The target is a SUF system Fe-S cluster assembly regulator from the PVC group of bacteria, and the chain shown may be only one domain of it. Proteins of this kind help control the genes for building iron-sulfur clusters.

Target sequence: MLRITKITDYGFILLAHMAKAEKDQLHNAKDLSAAIGIPLPTVSKVLKILTQGHILKSHQGSKGGYSLSKSADEITAAEIIEAVEGPVAITDCSSAEGCERNCPISPSWQRVNDAVLGALNGLTLGDMADGGCK

The binder is a minibinder of 76 residues, and it meets the target mainly through its β-strands.

Starting binder sequence: DNWETELIAVFKTYREGYDFISYLINDLGFSLEEEMRHKNGMFWLFRKGKYYVLLDAEEEGDDVTVYVYLYRNLNQ

Backbone model:
């Protein structure tokens, strides 16, 4: 069974909330915690991770907070996952350096990895926040 | 929405972090709420009543720094 981690799920929840707000709106951790119902320490850490991964920008000062680094329509699910988990790779043989051993099934796993990455690159935060499910 | 937060410790090894976790659980009676790995490290969230303790282990190369924050929820 393929499933995203809990921390990645929190990232998507926070980002979808921010994507529904006005463009370039600043969000502080306390308001997000209250709105979504996730404890402040967890929200604060997830926001830091997303900022370190360049999904968010942090703004200093008394009116500071967090904003999306670019339009929600330009942020892909793949970028969000990579900010939290690291590069998408189903196996070690799917890594950027590849696998140097003589493995007869390595090309098949690369095809699977490319298909997964393609799907994730085709889905934006804007799509996810729009609630385009039936 | 009234929270207090304070950095209460900084460790340079995972061992020190795990020793502090043992102290939180066994001596202070905190319960583990969250334990999460991400690409740049790990964090743990512990709770006892209105108190939360966050251990935030940040990795850079072979080095780690473990920040320990105390949060107090004043809304309770």
């Amino acid at each position: 069974m393929l499933r995203i981690t809990k921390i990645t799920d929190y990232g998507f929840i926070l980002l979808a909330h921010m994507a529904k707000a006005e463009k370039d709106q600043l969000h502080n951790a306390k308001d997000l915690s209250a709105a979504i119902g996730i404890p402040l320490p967890t929200v604060s850490k997830v926001l830091k991770i997303l900022t370190q991964g360049h999904i968010l920008k942090s703004h200093q000062g008394s009116k500071g907070g967090y904003s999306l680094s670019k339009s929600a329509d330009e942020i892909t699910a793949a970028e969000i996952i990579e900010a939290v988990e690291g590069p998408v790779a189903i196996t070690d043989c799917s890594s950027a350096e590849g696998c140097e051993r003589n493995c007869p099934i390595s090309p098949s796993w690369q095809r699977v990895n490319d298909a997964v990455l393609g799907a994730l690159n085709g889905l934006t935060l804007g799509d996810m926040a729009d609630g385009g499910c039936k | 929405d009234n929270w207090e937060t304070e950095l209460i410790a900084v460790f340079k090894t995972y061992r020190e972090g795990y020793d502090f976790i043992s102290y939180l659980i066994n001596d202070l009676g905190f319960s583990l709420e969250e334990e999460m790995r991400h690409k740049n490290g790990m964090f743990w969230l512990f709770r006892k009543g209105k108190y939360y303790v966050l251990l935030d282990a940040e990795e850079e190369g072979d080095d780690v720094t473990v920040y320990v924050y105390l949060y107090r929820n004043l809304n309770q």

The site on the target is mostly helical, with P39 and G86 in loops. It has three kinds of surface. L40 and P41 form a greasy patch, with P39 beside them. I7, I49 and V84 offer further nonpolar surface. Around these sit the positive charges of K6, K30, K45 and K48, along with polar groups such as Y10, T42 and Q52. A useful habit is to ask, for each mutation, which of these surfaces the old side chain serves and whether the new one can still serve it.

Everything here is computed, not measured: models generate the structures, and the binding effects are predicted by scoring those modelled interfaces.

## W3Y with E34A

This variant carries two mutations. On strand 1 of the binder, W3 lies against the target's L40 and P41. On strand 2, E34 forms a salt bridge with K6 and a hydrogen bond to Y10.

Applied to the best design so far, which is still the starting design, W3Y with E34A is predicted to disfavor binding, by a large margin. The starting design stays in place.

In the model, Y3 keeps L40 but loses P41, and A34 has no steady contact at all. Y71 of the binder also lets go of L40. A likely reason is that alanine has no charge to offer K6, but the two mutations come together, so neither can take the blame alone.

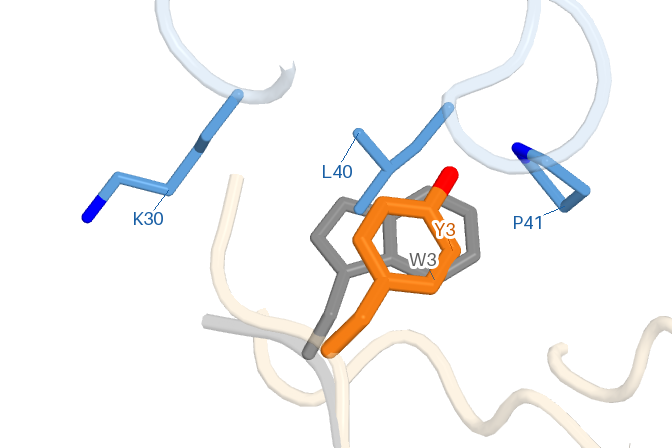
W3Y on the binder, with the old side chain in gray, the new one in orange and the target's K30, L40 and P41 in blue. The close-ups each come from a single predicted structure, whose polar contacts are dashed; the text counts only contacts that most of the models share.

## K39I

K39 sits in a binder loop. Its side chain hydrogen-bonds to the backbone of the target's E82 and rests against A83, V84 and G86, while its own backbone pairs with that of V84.

A note for the margin: with K39I in place, the binder plausibly binds the target worse, a plain loss in the prediction. The mutation is not kept.

The backbone pairing with V84 survives, and I39 still touches V84 and G86. The hydrogen bond to E82 and the contact with A83 are gone. Isoleucine's side chain cannot hydrogen-bond, which probably accounts for part of the loss.

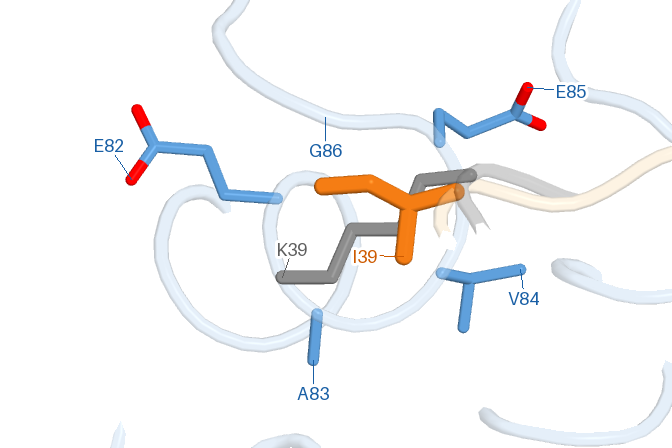
K39I on the binder, near the target's E82, A83, V84, E85 and G86.

## Y52F with D56V

Both residues are on strand 4. Y52 covers P39 and P41 of the target. D56 lies along K45 and forms salt bridges with both K45 and K48.

Probably, Y52F with D56V leaves the binder binding the target much less tightly, as the prediction has it. The best design so far is unchanged.

The model does not place either new side chain with confidence, so there are no new contacts to read. Valine has no charge to pair with two lysines, which may matter here, though this variant cannot separate the two mutations.

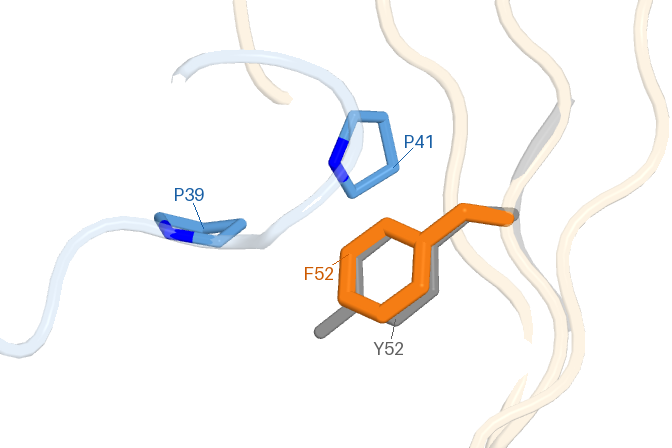
Y52F on the binder, near the target's P39 and P41.

## R37K

R37, on strand 2, has only a slight touch on the target's I7.

R37K leaves the predicted hold of the binder on the target, versus the best design so far, about as it was. With no gain to show, the mutation is not carried forward.

K37 grazes I7 and E85. Both side chains are positive and neither has a firm contact, so there is probably little here to win or lose.

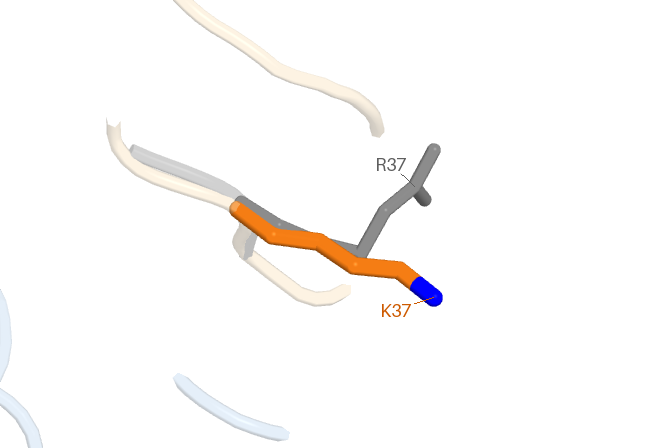
R37K on the binder, with no target residue close enough to be drawn.

## K39F with D56E

Here the loop residue K39 changes again, still with its hydrogen bond to the backbone of E82 and its contacts around V84. D56 changes as well, still paired with K45 and K48.

Applied to the best design so far, K39F with D56E is predicted to disfavor binding strongly. Neither mutation is kept.

Neither new side chain has a reliable position in the model. D56E preserves the negative charge, whereas phenylalanine cannot replace lysine's side-chain hydrogen bond. That makes K39F a reasonable suspect, but no more than that.

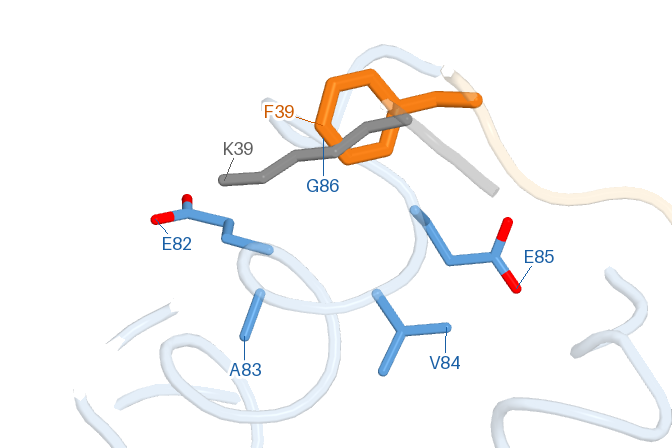
K39F on the binder, near the target's E82, A83, V84, E85 and G86.

## E58A

E58, on strand 4, forms salt bridges with the target's K45 and K48.

A second margin note: with E58A in place, the binder plausibly binds the target about the same, according to the prediction. The design carried forward still has E58.

A58 makes no steady contact, so two salt bridges vanish at little predicted cost. D56 pairs with the same two lysines, and it may cover for the missing charge.

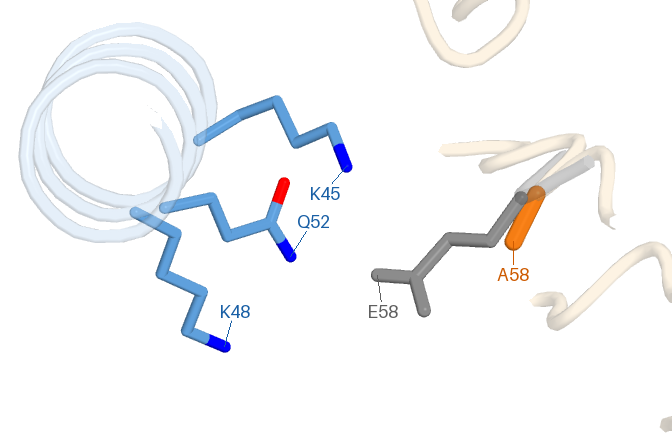
E58A on the binder, near the target's K45, K48 and Q52.

## L45F

L45, on strand 3, rests against the target's P41.

Probably, L45F leaves the binder binding the target far less tightly, in the model's estimate. L45 stays.

The new contacts alone would suggest the opposite. F45 reaches I7, P41, T42 and K45, and the neighboring F43 gains I49. Elsewhere, though, E34 loses its hydrogen bond to Y10, K39 loses the one to the backbone of E82, and Y71 leaves L40. The larger ring perhaps disturbs its surroundings, and the lesson is that more contacts at one position can come with losses at others.

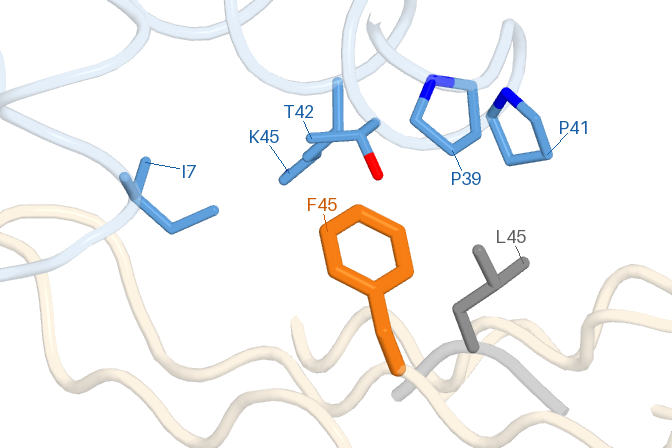
L45F on the binder, near the target's I7, P39, P41, T42 and K45.

## L54H

L54, on strand 4, sits at the edge of the contact and only lightly meets P41 of the target.

L54H leaves the hold of the binder on the target, versus the best design so far, much looser by prediction. The mutation is dropped.

H54 actually makes firmer contact with P41 than leucine does, so the contacts do not explain the result. Histidine is more polar than leucine, which may suit this nonpolar spot poorly.

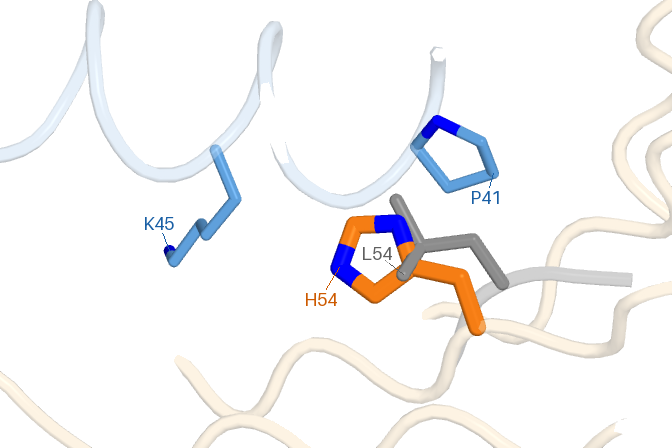
L54H on the binder, near the target's P41 and K45.

## Y71M

Y71, on strand 5, lies over L40 and P41 of the target.

Applied to the best design so far, Y71M is predicted to disfavor binding, by a plain margin. Y71 remains.

M71 keeps P41 but gives up L40. Contacts shift elsewhere too: E34, M36 and F43 all gain T42, while M36 loses K6, F43 loses I7 and Y52 loses P39. Methionine lacks the broad aromatic ring of tyrosine, and that may be why it covers less of the greasy patch.

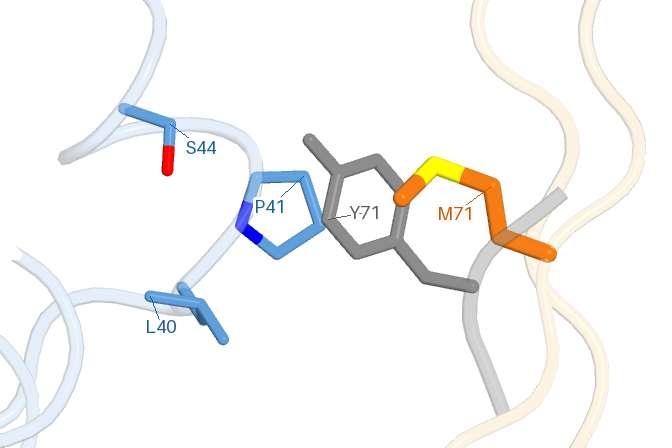
Y71M on the binder, near the target's L40, P41 and S44.

## K39N

K39 comes up once more, with its side-chain hydrogen bond to the backbone of E82, its contacts with A83, V84 and G86, and its backbone pairing with V84.

Again for the margin: with K39N in place, the binder plausibly binds the target worse, and the predicted loss is plain. K39 is retained.

N39 keeps the backbone pairing and the contact with G86, but nothing more. Asparagine is polar and could hydrogen-bond, yet it is shorter than lysine, so it may simply fall short.

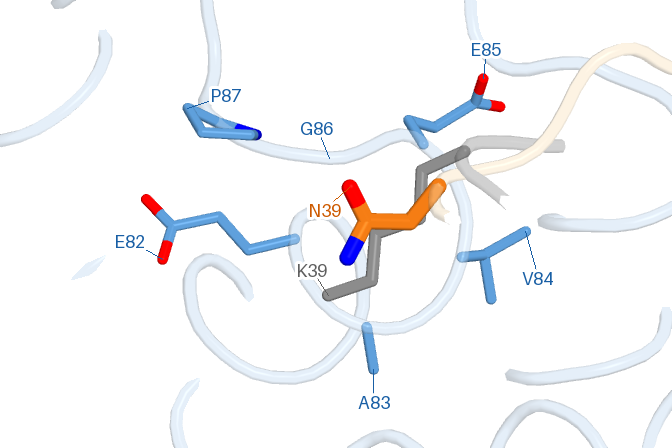
K39N on the binder, near the target's E82, A83, V84, E85, G86 and P87.

## E34V

This variant changes E34 alone. The old residue forms a salt bridge with K6 and a hydrogen bond to Y10.

Probably, E34V leaves the binder binding the target much less tightly, again as a prediction. The best design so far does not change.

V34 turns to I7, and both polar contacts disappear. M36 loses K6 and Y10, and K39 loses its hydrogen bond to the backbone of E82. Valine can offer nonpolar surface but no charge for K6, which is the likeliest source of the loss.

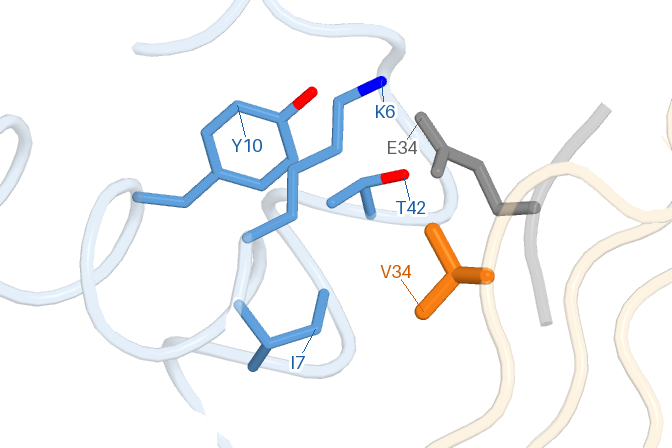
E34V on the binder, near the target's K6, I7, Y10 and T42.

## F43I with Y52F

F43, on strand 3, touches I7 and K45 of the target. Y52, on strand 4, covers P39 and P41.

F43I with Y52F leaves the predicted hold of the binder on the target, versus the best design so far, roughly as it was. The pair is not adopted.

I43 keeps K45 and loses I7. F52 holds both prolines, and L45 gains P39. All the new side chains are nonpolar, and F52 keeps its aromatic ring, which may be what the prolines need most from position 52.

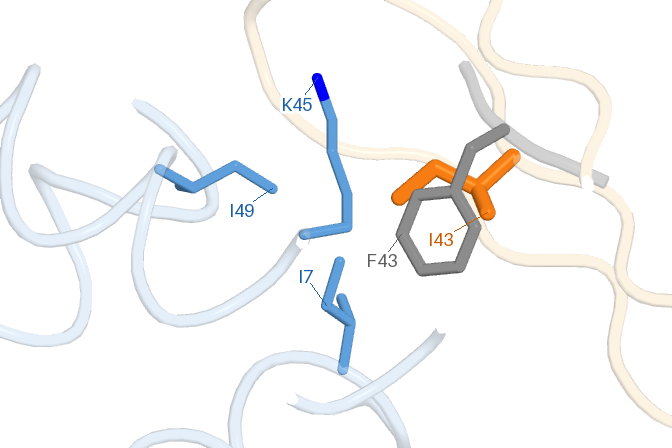
F43I on the binder, near the target's I7, K45 and I49.

## D56E

D56 now changes alone. It touches K45 and forms salt bridges with K45 and K48.

Applied to the best design so far, D56E is predicted to disfavor binding, by a plain margin. D56 stays.

E56 keeps its contact and salt bridge with K45 but loses K48, and Y71 leaves L40. The charge is the same, so the longer side chain is the probable cause. Matching charge is not always enough.

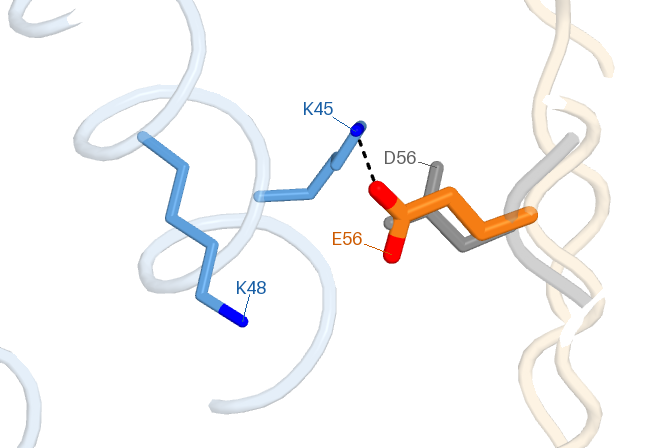
D56E on the binder, near the target's K45 and K48.

## H38Y

H38, on strand 2, rests against I7, I49 and V84 of the target.

One more margin note: with H38Y in place, the binder plausibly binds the target better, a plain gain in the prediction. This variant becomes the best design so far, and later mutations are made on it.

Y38 hydrogen-bonds to K45 and lies against K45 and I49. There is a price: K39 loses its hydrogen bond to the backbone of E82 and its contact with A83. Tyrosine combines an aromatic ring with a polar hydroxyl, which probably suits a spot where a lysine sits beside an isoleucine.

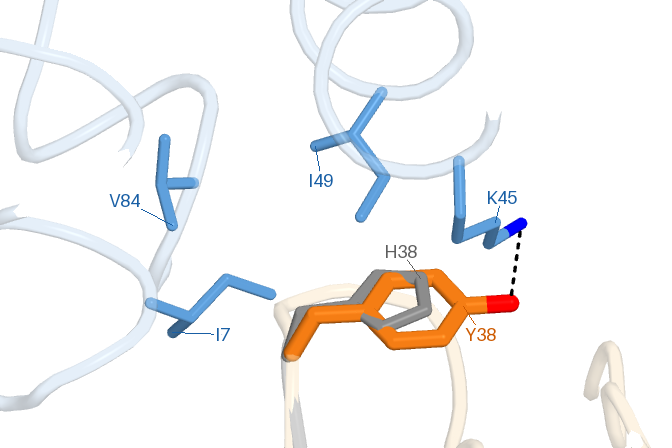
H38Y on the binder, near the target's I7, K45, I49 and V84.

## Y38D with K39D

Two neighbors change together. Y38 holds K45 and I49 as just described. K39 now touches E85 and G86, and its backbone still pairs with that of V84.

Probably, Y38D with K39D leaves the binder binding the target far less tightly, by the model's reckoning. The design with Y38 and K39 is kept.

Neither aspartate is placed with confidence. Aspartate has no ring to lay against I49, and at position 39 it puts a negative charge near E85. Either could contribute, and this variant does not tell them apart.

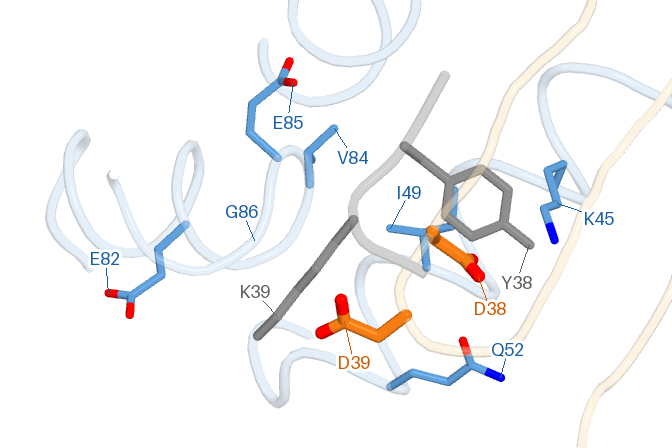
Y38D and K39D on the binder, near the target's K45, I49, Q52, E82, V84, E85 and G86.

## N40H with L54F

N40, in a loop, has no steady contact with the target. L54, on strand 4, lightly touches P41 and K45.

N40H with L54F leaves the hold of the binder on the target, versus the best design so far, tighter by a plain predicted margin. Both mutations are carried forward.

H40 only grazes Q52, while F54 settles firmly against P41 and K45. F43 also gains T42, and L45 gains P39. The larger aromatic side chain at position 54 probably helps, but the two mutations are never tested apart.

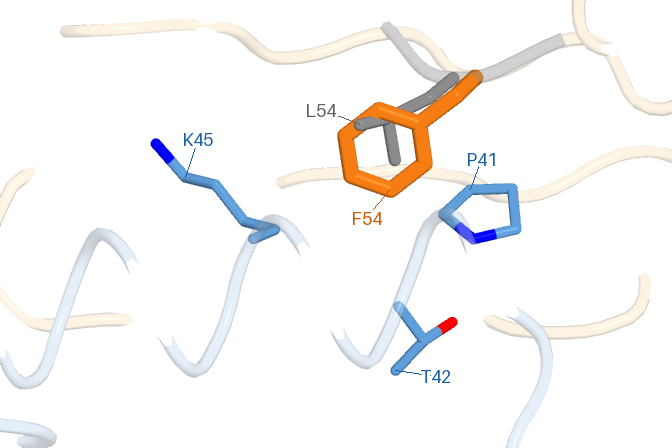
L54F on the binder, near the target's P41, T42 and K45.

## The final design and what this target wants

The overall best is the last variant, which carries H38Y, N40H and L54F. It is predicted to bind far better than the starting design, though whether it really binds is unknown.

Final binder sequence: DNWETELIAVFKTYREGYDFISYLINDLGFSLEEEMRYKHGMFWLFRKGKYYVFLDAEEEGDDVTVYVYLYRNLNQ

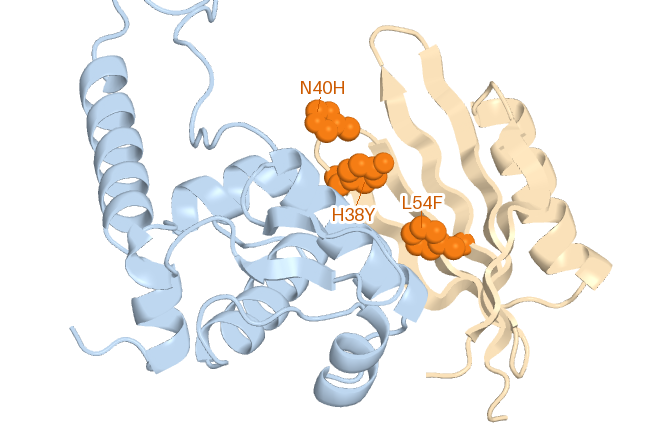
The whole final complex, with the target in pale blue, the binder in pale orange and the side chains that differ from the start as orange spheres.

For the greasy patch at P39, L40 and P41, the predictions favor nonpolar and aromatic side chains of the right size. Y71 is better than methionine, and L45 is much better than phenylalanine. At position 54, phenylalanine does well alongside N40H, while histidine does badly. Position 52 seems to accept phenylalanine, at least together with F43I. W3 changes only alongside E34, so its own weight is unknown.

For the lysines K45 and K48, the predictions favor negative charge, carefully placed. D56 is better than glutamate, while E58 looks dispensable when D56 is present. Y38 adds an aromatic, hydrogen-bonding partner for K45.

Near K6, Y10 and T42, the predictions favor glutamate at position 34. Valine there costs a great deal. In the final model E34 hydrogen-bonds to Y10 and T42 and no longer shows the salt bridge with K6, so its role may be broader than charge pairing.

Beside V84 and G86, the predictions favor keeping K39. Isoleucine and asparagine are each worse, and phenylalanine and aspartate appear only in pairs that fare far worse. The reason is less certain, since the side-chain hydrogen bond to the backbone of E82 is absent from the final model.

What to avoid, then, is removing the acid at 34, lengthening the one at 56, replacing K39, or enlarging L45 merely to gain contacts.